# Designing an antibody Fv against an RNA-binding protein from Bacilli

Target sequence: MKTHYLKIAPIFYRDVVSGKKKFEIRVNDRNFLEGDHLILHEYENGEYTGNEVEVLVTYIPDFPLPDDYVVMGIELYKEESQ

Starting Fv, numbered sequentially along each chain: VH: QVQLQESGPGLVAPSQSLSITCTVSGFSLIIYVVNWVRQPPGKGLEWLGMIGYGDNTKYNSALKSRLSISKDNSKSQVFLKMNSLHTDDTARYYCARQYAGSMDYWGQGTTVTVSS VL: DIVLTQSPASLSASVGETVTITCRASGNIDNYLAWYQQKQGKSPQLLVYYASTLADGVPSRFSGSGSGTQYSLKINSLQPDDFGSYYCQHAYGIITFGGGTKLEIK

Modelled complex:
Amino acid sequence: MKTHYLKIAPIFYRDVVSGKKKFEIRVNDRNFLEGDHLILHEYENGEYTGNEVEVLVTYIPDFPLPDDYVVMGIELYKEESQ
Amino acid sequence: QVQLQESGPGLVAPSQSLSITCTVSGFSLIIYVVNWVRQPPGKGLEWLGMIGYGDNTKYNSALKSRLSISKDNSKSQVFLKMNSLHTDDTARYYCARQYAGSMDYWGQGTTVTVSS
Amino acid sequence: DIVLTQSPASLSASVGETVTITCRASGNIDNYLAWYQQKQGKSPQLLVYYASTLADGVPSRFSGSGSGTQYSLKINSLQPDDFGSYYCQHAYGIITFGGGTKLEIK
């Protein structure tokens, strides 16, 4: 299980936080795996805004995409007590 | 379980500096932003600042020249420093974990009184 | 800096009534708005984030709504435990709180 820190544009950040956007599409330059966590940092005009959200990668289709892209099913995650 | 707890000096003289430590457990300071918020007696909530990913900080514009926020990820501690105290800085000081732009877990707060 | 104006500043209501508290922003905040409840002598508790999403464990009689510059918190069928102070907060850029609304038993 790995944690990946990614930038996200405000429009997509809002859709993830609201629960509307349940997937991410990225170039698979990080070897994303099911069970990995993504920390999506809102990024606008060359700087981090300070807003972030954590998601769990729940599903990666076994279907090749062009240019090494991957589609990842995601769900909102927050760290609670263990 | 997620917990935050503030520890501060209680009573401080005017013109001196305030240092408060927020000790956290149940979550990673590398991942989550922590905010500082204060509340003067009988008054509303005032955001002071935050620290998050890559030690990125943001501060209340009116207080920025007097504030410094830092953290130690290995000790699970966030630090608030405020210089040049006035009696108007008398308040209950909170740290709070940020989630999706909001503050989902708060400490109990620590009261700081600025008085001669 | 975006200013949040809450109204009313205070409100008296009876158990079982429905109340609405408003929060108006001086500029568009794109639903980056949260609502908090604070009971006397206690820390604030998150009720709603992203304008309308209920926080975990918050009863469904609470609801948030709004967009752009105007937002509301609605409390249906008031319970005795609902009396206290309510604050809105935005996270569009820096963070600012509204001035608060005190909800008192009639």
């Amino acid at each position: 299980m790995k944690t990946h820190y990614l930038k996200i544009a405000p429009i997509f950040y809002r859709d993830v936080v609201s629960g509307k956007k349940k997937f991410e599409i990225r170039v698979n330059d990080r070897n994303f795996l099911e069970g990995d966590h993504l920390i999506l940092h809102e990024y606008e005009n060359g700087e981090y805004t300070g807003n972030e959200v954590e998601v769990l990668v729940t599903y990666i289709p076994d279907f090749p995409l062009p240019d090494d892209y991957v589609v990842m099913g995601i769900e909102l995650y927050k760290e609670e007590s263990q | 379980q997620v917990q935050l707890q503030e520890s501060g000096p209680g009573l401080v003289a005017p013109s001196q500096s305030l240092s408060i430590t927020c000790t956290v457990s149940g979550f990673s300071l590398i991942i989550y932003v922590v905010n500082w918020v204060r509340q003067p007696p009988g008054k509303g909530l005032e955001w002071l600042g935050m620290i998050g990913y890559g030690d990125n900080t943001k501060y209340n514009s009116a207080l920025k020249s007097r504030l410094s926020i830092s953290k130690d990820n290995s000790k699970s501690q966030v630090f608030l420093k405020m210089n040049s105290l006035h009696t108007d800085d008398t308040a209950r000081y909170y740290c709070a974990r940020q989630y999706a732009g909001s503050m989902d877990y708060w400490g109990q707060g620590t009261t700081v009184t600025v008085s001669s | 800096d975006i200013v949040l104006t809450q109204s009313p500043a205070s409100l008296s209501a009876s158990v079982g009534e429905t109340v609405t508290i408003t929060c108006r922003a001086s500029g568009n905040i794109d639903n980056y708005l949260a609502w908090y409840q604070q009971k006397q002598g206690k820390s604030p508790q998150l009720l709603v984030y992203y304008a309308s999403t209920l926080a975990d464990g918050v009863p469904s009689r609470f609801s948030g709504s709004g967009s752009g510059t105007q937002y509301s918190l609605k409390i249906n069928s008031l319970q005795p435990d609902d009396f206290g102070s309510y604050y809105c907060q935005h996270a569009y850029g820096i963070i600012t709180f509204g001035g608060g609304t005190k909800l008192e038993i009639k």

None of these binders has been made or tested; all structures and binding effects are predictions.

## VH Phe27→Leu/Ser28→Gly/Arg97→Tyr/Tyr99→His

If these four mutations were the only differences from the starting design, would binding remain the same?

Prediction: No, it would decrease.

Originally, VH Phe27 and Ser28 in CDR-H1 graze target Glu79. In CDR-H3, Arg97 hydrogen-bonds to that residue's backbone, and Tyr99 rests against target Tyr77 and Lys78. The variant has no reliable pose, so the loss cannot be traced to any one mutation.

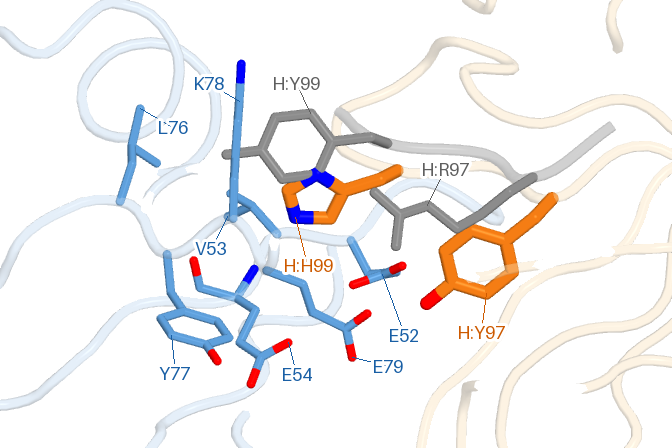
VH Tyr99→His/Arg97→Tyr near target Tyr77, Lys78 and Glu79, with old side chains gray, new ones orange and target residues blue. Only one of the repeated predictions is pictured each time, with dashes for its possible hydrogen bonds; the discussion ignores those that don't recur across predictions.

## VH Tyr32→Leu/Tyr53→Leu

Assuming this variant were built, would it beat the starting design at binding the target?

Prediction: Probably not; it would fall short.

VH Tyr32 hydrogen-bonds to target Glu54 and the Glu79 backbone, while VH Tyr53 in CDR-H2 lies against target Tyr5 and His41. Leucine offers neither a hydroxyl nor a flat ring, which may be why no dependable pose emerges. Either mutation could be responsible.

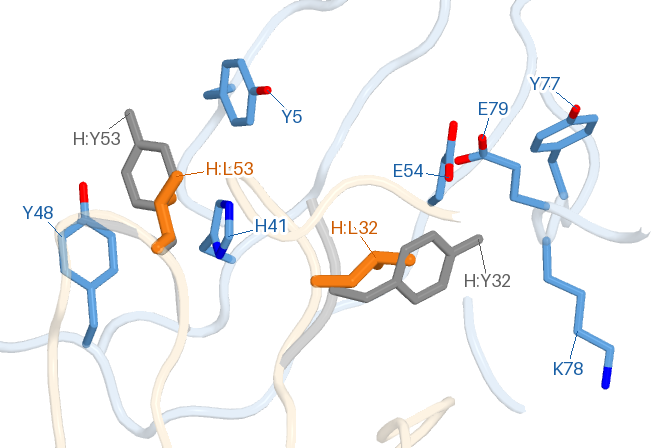
VH Tyr32→Leu/Tyr53→Leu laid onto the earlier pose, near target Tyr5, His41, Glu54 and Glu79.

## VH Ser28→Tyr/Ile30→Ala/Tyr99→Phe and VL Tyr32→Asn

Is this variant an improvement over the starting design for binding the target?

Prediction: No, it's a step backward.

VH Ser28 and Ile30 only brush the target, whereas VH Tyr99 meets target Tyr77 and Lys78. VL Tyr32 in CDR-L1 sits against target Tyr13, Arg14 and Glu42, hydrogen-bonding to the last. Losing that well-connected ring is a plausible cause, but the pose is uncertain and no mutation is isolated.

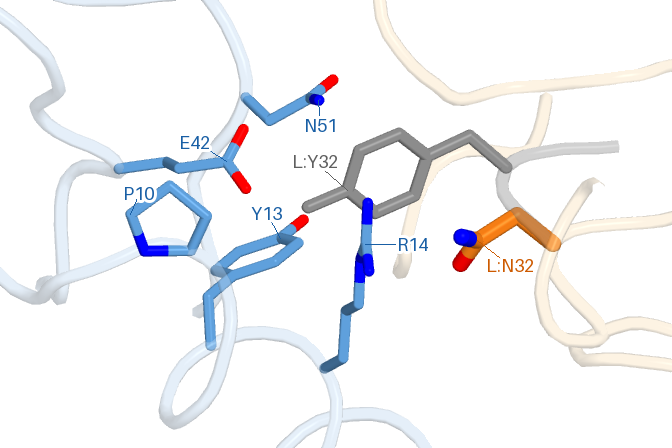
VL Tyr32→Asn near target Tyr13, Arg14 and Glu42.

## VH Tyr53→Phe

Does this mutation bring about stronger binding than that of the starting design?

Prediction: No; binding roughly matches it.

Phenylalanine lies against target Tyr5 and His41 just as tyrosine does, suggesting that the ring makes the contact and the hydroxyl is dispensable. With no gain, VH Tyr53 stays.

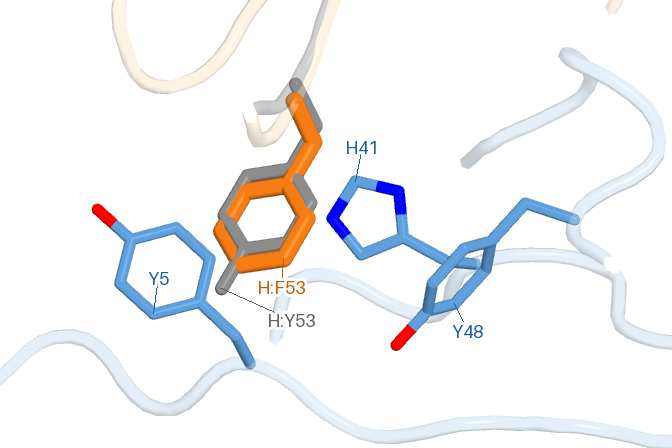
VH Tyr53→Phe beside target Tyr5, His41 and Tyr48.

## VH Ala100→Asp

If the binder carried this mutation, would its binding to the target get stronger?

Prediction: No, it would weaken instead.

VH Ala100 in CDR-H3 touches target Val17 and forms a backbone-to-backbone hydrogen bond with target Glu52. Aspartate would bring a negative charge close to both a hydrophobic side chain and an acidic one. That mismatch is an inference, since the variant's pose is unresolved.

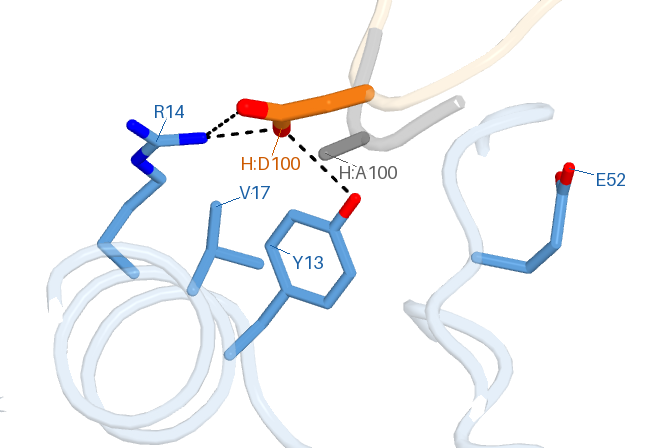
VH Ala100→Asp near target Val17 and Glu52.

## VH Phe27→Tyr and VL Tyr32→Arg

If these were the only differences from the starting design, would binding remain the same?

Prediction: Yes, it would remain about the same.

The pose, however, changes. VH residue 27 loses its faint contact with target Glu79. VL residue 32 leaves target Tyr13, Arg14 and Glu42, and as arginine it hydrogen-bonds to target His41 and leans on Tyr48. This says little about whether arginine suits the original site, and neither mutation is kept.

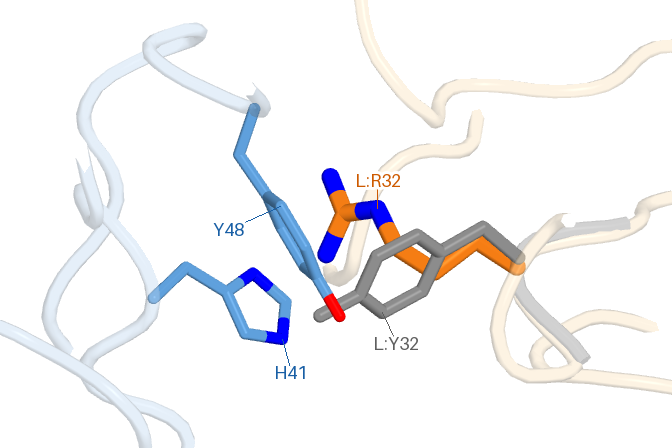
VL Tyr32→Arg near target His41 and Tyr48, with the old binder laid onto the new pose.

## VH Gly101→Leu

Assuming this variant were built, would it bind the target better than the starting design?

Prediction: Probably not; it would fall short.

VH Gly101 in CDR-H3 lies just within reach of target Tyr13 and Asn51. With leucine, the complex cannot be modelled confidently. A bulky, nonpolar side chain may fit poorly beside these hydrogen-bonding groups.

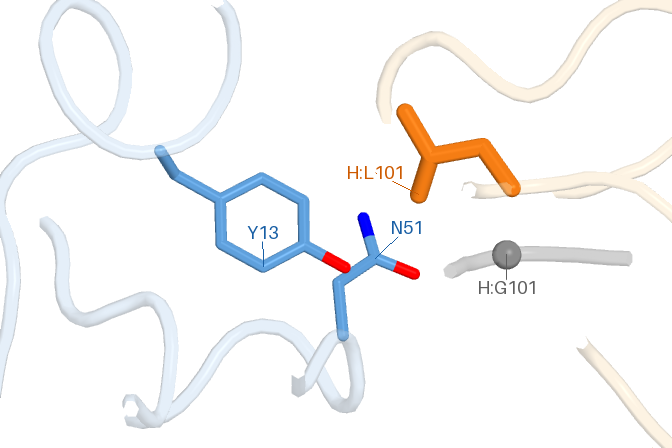
VH Gly101→Leu near target Tyr13 and Asn51.

## VH Ile31→Glu

Is this variant an improvement over the starting design for binding the target?

Prediction: Yes, an improvement.

In CDR-H1, isoleucine touches only target Ile39, while glutamate also reaches Thr3 and Tyr5. Its longer, polar side chain may better suit this partly polar strand surface. Elsewhere, VH Tyr99 gains contact with target Val53, and VH Arg97 loses its hydrogen bond to the target's Glu79 backbone. This becomes the best design so far.

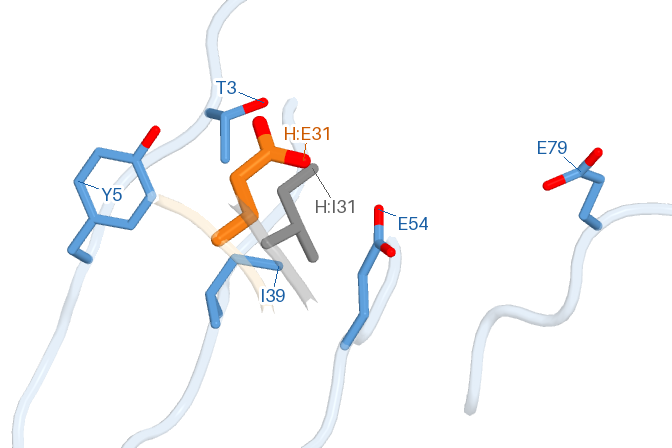
VH Ile31→Glu beside target Thr3, Tyr5 and Ile39.

## VH Val33→Thr and VL Tyr50→Phe

Do these mutations bring about stronger binding than that of the best design so far?

Prediction: Yes, much stronger binding results.

VH Val33 in CDR-H1 only skims target Gly50 and Glu52. Threonine is similar in shape but has a hydroxyl, and the residue now hydrogen-bonds to the Gly50 backbone and, through both side chain and backbone, to Glu52. VL Phe50 in CDR-L2 keeps tyrosine's contacts with target Arg14, Val17 and Ser18. The new bonds are an appealing explanation, but this variant cannot separate the two mutations. Both are carried forward.

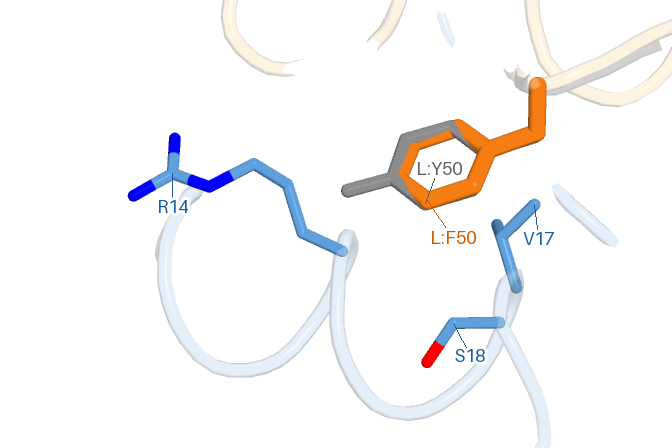
VL Tyr50→Phe against target Arg14, Val17 and Ser18.

## VL Ala91→Leu

If the best design so far carried this mutation, would its binding get stronger?

Prediction: No, it would weaken instead.

In CDR-L3, leucine preserves alanine's backbone hydrogen bond to target Asn51 and adds packing against it. However, VH Thr33 loses its bond to the target's Gly50 backbone, and VH Glu31 and Tyr53 lose contact with target Ile39 and Tyr48, respectively. Despite some new contacts elsewhere, the extra bulk seems to disturb the fit. Alanine stays.

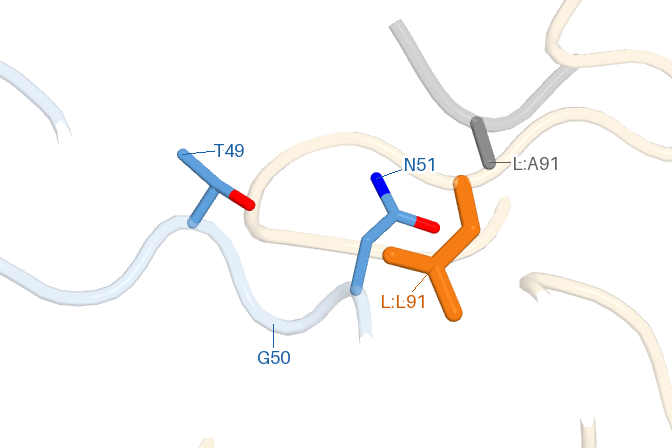
VL Ala91→Leu beside target Thr49, Gly50 and Asn51.

## VH Asn56→Val

If this were the only difference from the best design so far, would binding remain the same?

Prediction: No, it would increase.

VH Asn56 in CDR-H2 hydrogen-bonds to the backbone of target Tyr48; valine packs against that loop residue instead. A hydrogen bond that competes with water can be worth less than a nonpolar contact, which may explain the gain. Valine is carried forward.

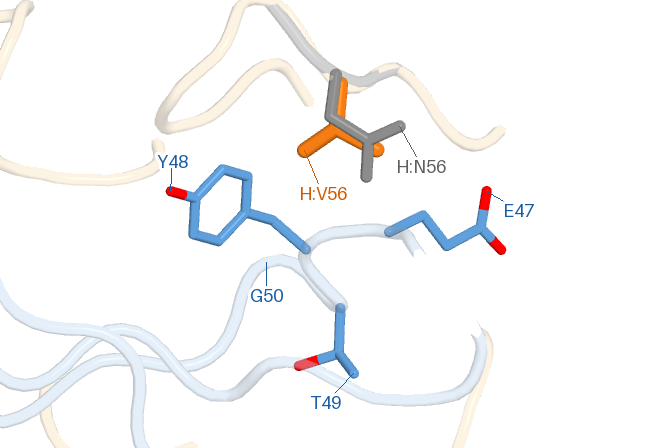
VH Asn56→Val beside target Tyr48.

## VL Tyr32→Arg

Assuming this variant were built, would it beat the best design so far at binding the target?

Prediction: Probably not; it would fall short.

VL Tyr32 contacts target Tyr13, Arg14, Glu42 and Asn51. Arginine keeps the Tyr13 contact, forms a salt bridge with Glu42 and hydrogen-bonds to the target's Pro10 backbone, but loses Arg14 and Asn51. In this pose, the ring's broad packing appears more valuable than a charge pair. The earlier even result with arginine involved another pose and a second mutation. Tyrosine stays.

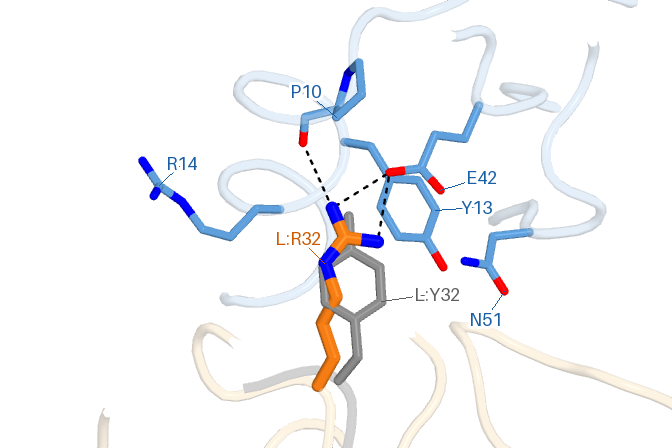
VL Tyr32→Arg among target Pro10, Tyr13, Arg14, Glu42 and Asn51.

## VH Tyr99→Phe/Asp104→Ser

Is this variant an improvement over the best design so far for binding the target?

Prediction: No, it's on par.

VH Phe99 still rests on target Lys78 but lacks tyrosine's hydrogen bonds to the target backbone at Glu54 and Tyr77. VH Ser104 gives up aspartate's salt bridge with Lys78. New hydrogen bonds may compensate, including VL Tyr49 to target Lys78 and VH Tyr105 to the target's Glu79 backbone. Neither mutation is kept.

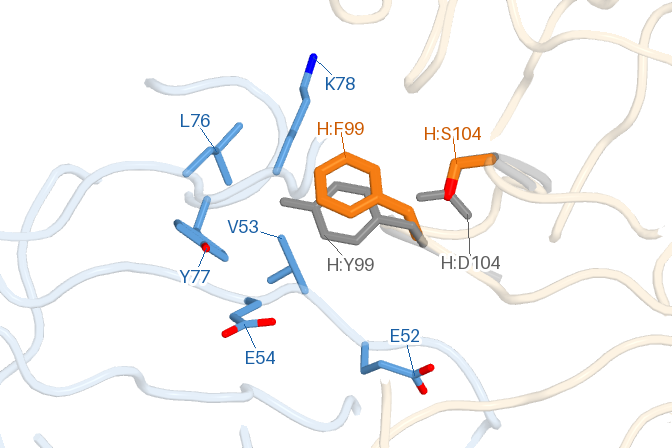
VH Tyr99→Phe/Asp104→Ser near target Glu54, Tyr77 and Lys78.

## VL Phe50→Tyr

Does this mutation bring about stronger binding than that of the best design so far?

Prediction: No, binding weakens.

This reversal isolates one half of the earlier pair and shows that phenylalanine helps in the current design. Both rings touch target Arg14, Val17 and Ser18, so those contacts do not explain the difference. One possibility is that the hydroxyl sheds water without finding a good partner. VL Phe50 stays.

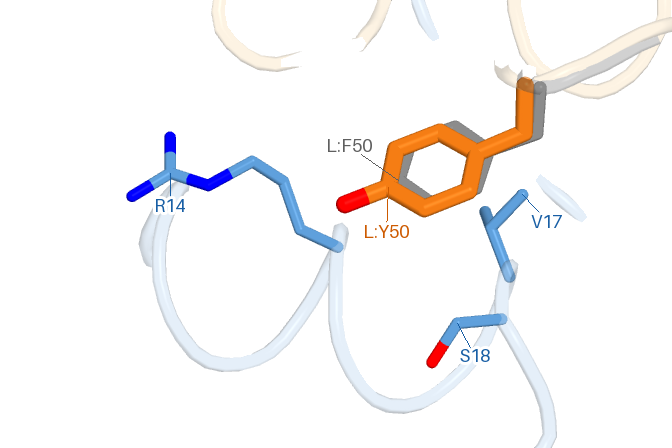
VL Phe50→Tyr against target Arg14, Val17 and Ser18.

## VL Asp30→Tyr

If the best design so far carried this mutation, would its binding get stronger?

Prediction: No, binding would stay about the same.

VL Asp30 in CDR-L1 both touches target Arg14 and forms a salt bridge with it. Tyrosine keeps only the packing. Aromatic rings often sit well against arginine, which may offset the lost charge pair. The mutation is not adopted here.

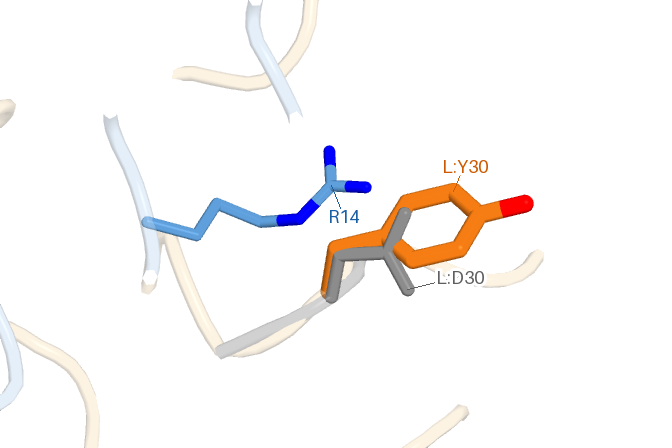
VL Asp30→Tyr beside target Arg14.

## VH Gln98→Ser/Gly101→Ser and VL Asp30→Tyr/Ile95→Thr

If these were the only differences from the best design so far, would binding remain the same?

Prediction: No, it would increase.

VH Ser101 hydrogen-bonds to target Tyr13 and Asn51, which glycine only grazes; a small polar side chain seems to fit where leucine does not. VH Ser98 gives up glutamine's bonds to target Asn51 and the Gly50 backbone, retaining only light contacts. VL Tyr30 again packs against target Arg14, and VL residue 95 makes no consistent contact either way. Since Asp30→Tyr alone is neutral, the gain presumably involves the other mutations, but none of them is isolated. All four are kept.

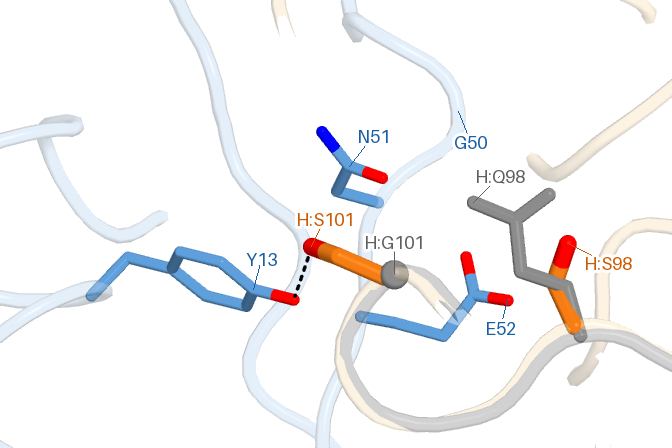
VH Gln98→Ser/Gly101→Ser near target Tyr13, Gly50, Asn51 and Glu52.

## The final design

The best design overall carries VH Ile31→Glu/Val33→Thr/Asn56→Val/Gln98→Ser/Gly101→Ser and VL Asp30→Tyr/Tyr50→Phe/Ile95→Thr. Its interface is modelled confidently, and it is predicted to bind far better than the starting design.

Final sequence: VH: QVQLQESGPGLVAPSQSLSITCTVSGFSLIEYTVNWVRQPPGKGLEWLGMIGYGDVTKYNSALKSRLSISKDNSKSQVFLKMNSLHTDDTARYYCARSYASSMDYWGQGTTVTVSS VL: DIVLTQSPASLSASVGETVTITCRASGNIYNYLAWYQQKQGKSPQLLVYFASTLADGVPSRFSGSGSGTQYSLKINSLQPDDFGSYYCQHAYGITTFGGGTKLEIK

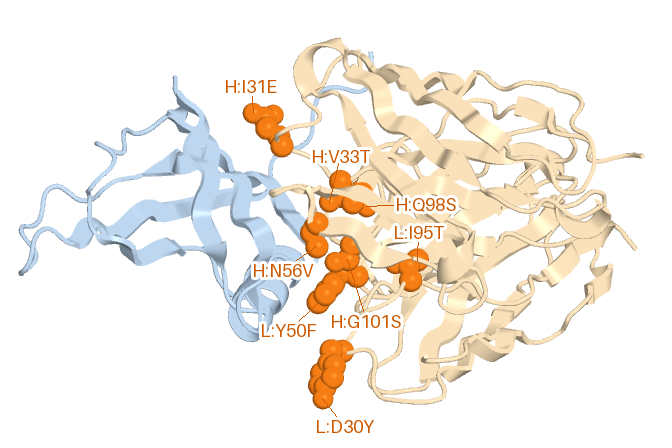
The whole final complex, with the target pale blue, the binder pale orange and side chains that differ from the start as orange spheres.

## What this target wants from a binder

Around target Gly50, Asn51 and Glu52, the predictions favor small residues that hydrogen-bond through side chain or backbone: VH Thr33, Ala100 and Ser101, and VL Ala91. The threonine and serine are supported only in combination with other mutations.

Along the target helix bearing Tyr13, Arg14, Val17 and Ser18, they favor aromatic packing, with tyrosine at VL 32 and phenylalanine at VL 50. VL 30 accepts aspartate or tyrosine.

On the target's strands and neighboring loop, they favor glutamate at VH 31 near Tyr5 and Ile39, an aromatic ring at VH 53 against Tyr5 and His41, and valine at VH 56 against Tyr48. VH Tyr32 and Tyr99 hold the region around target Glu54 and Lys78, although the Tyr99 hydroxyl and the VH Asp104 salt bridge can be lost together at little predicted cost.

The changes to avoid, according to the predictions, are leucine at VH 101 or VL 91, aspartate at VH 100, arginine at VL 32 in this pose, a hydroxyl on the VL 50 ring, and replacing both VH Tyr32 and Tyr53 with leucine.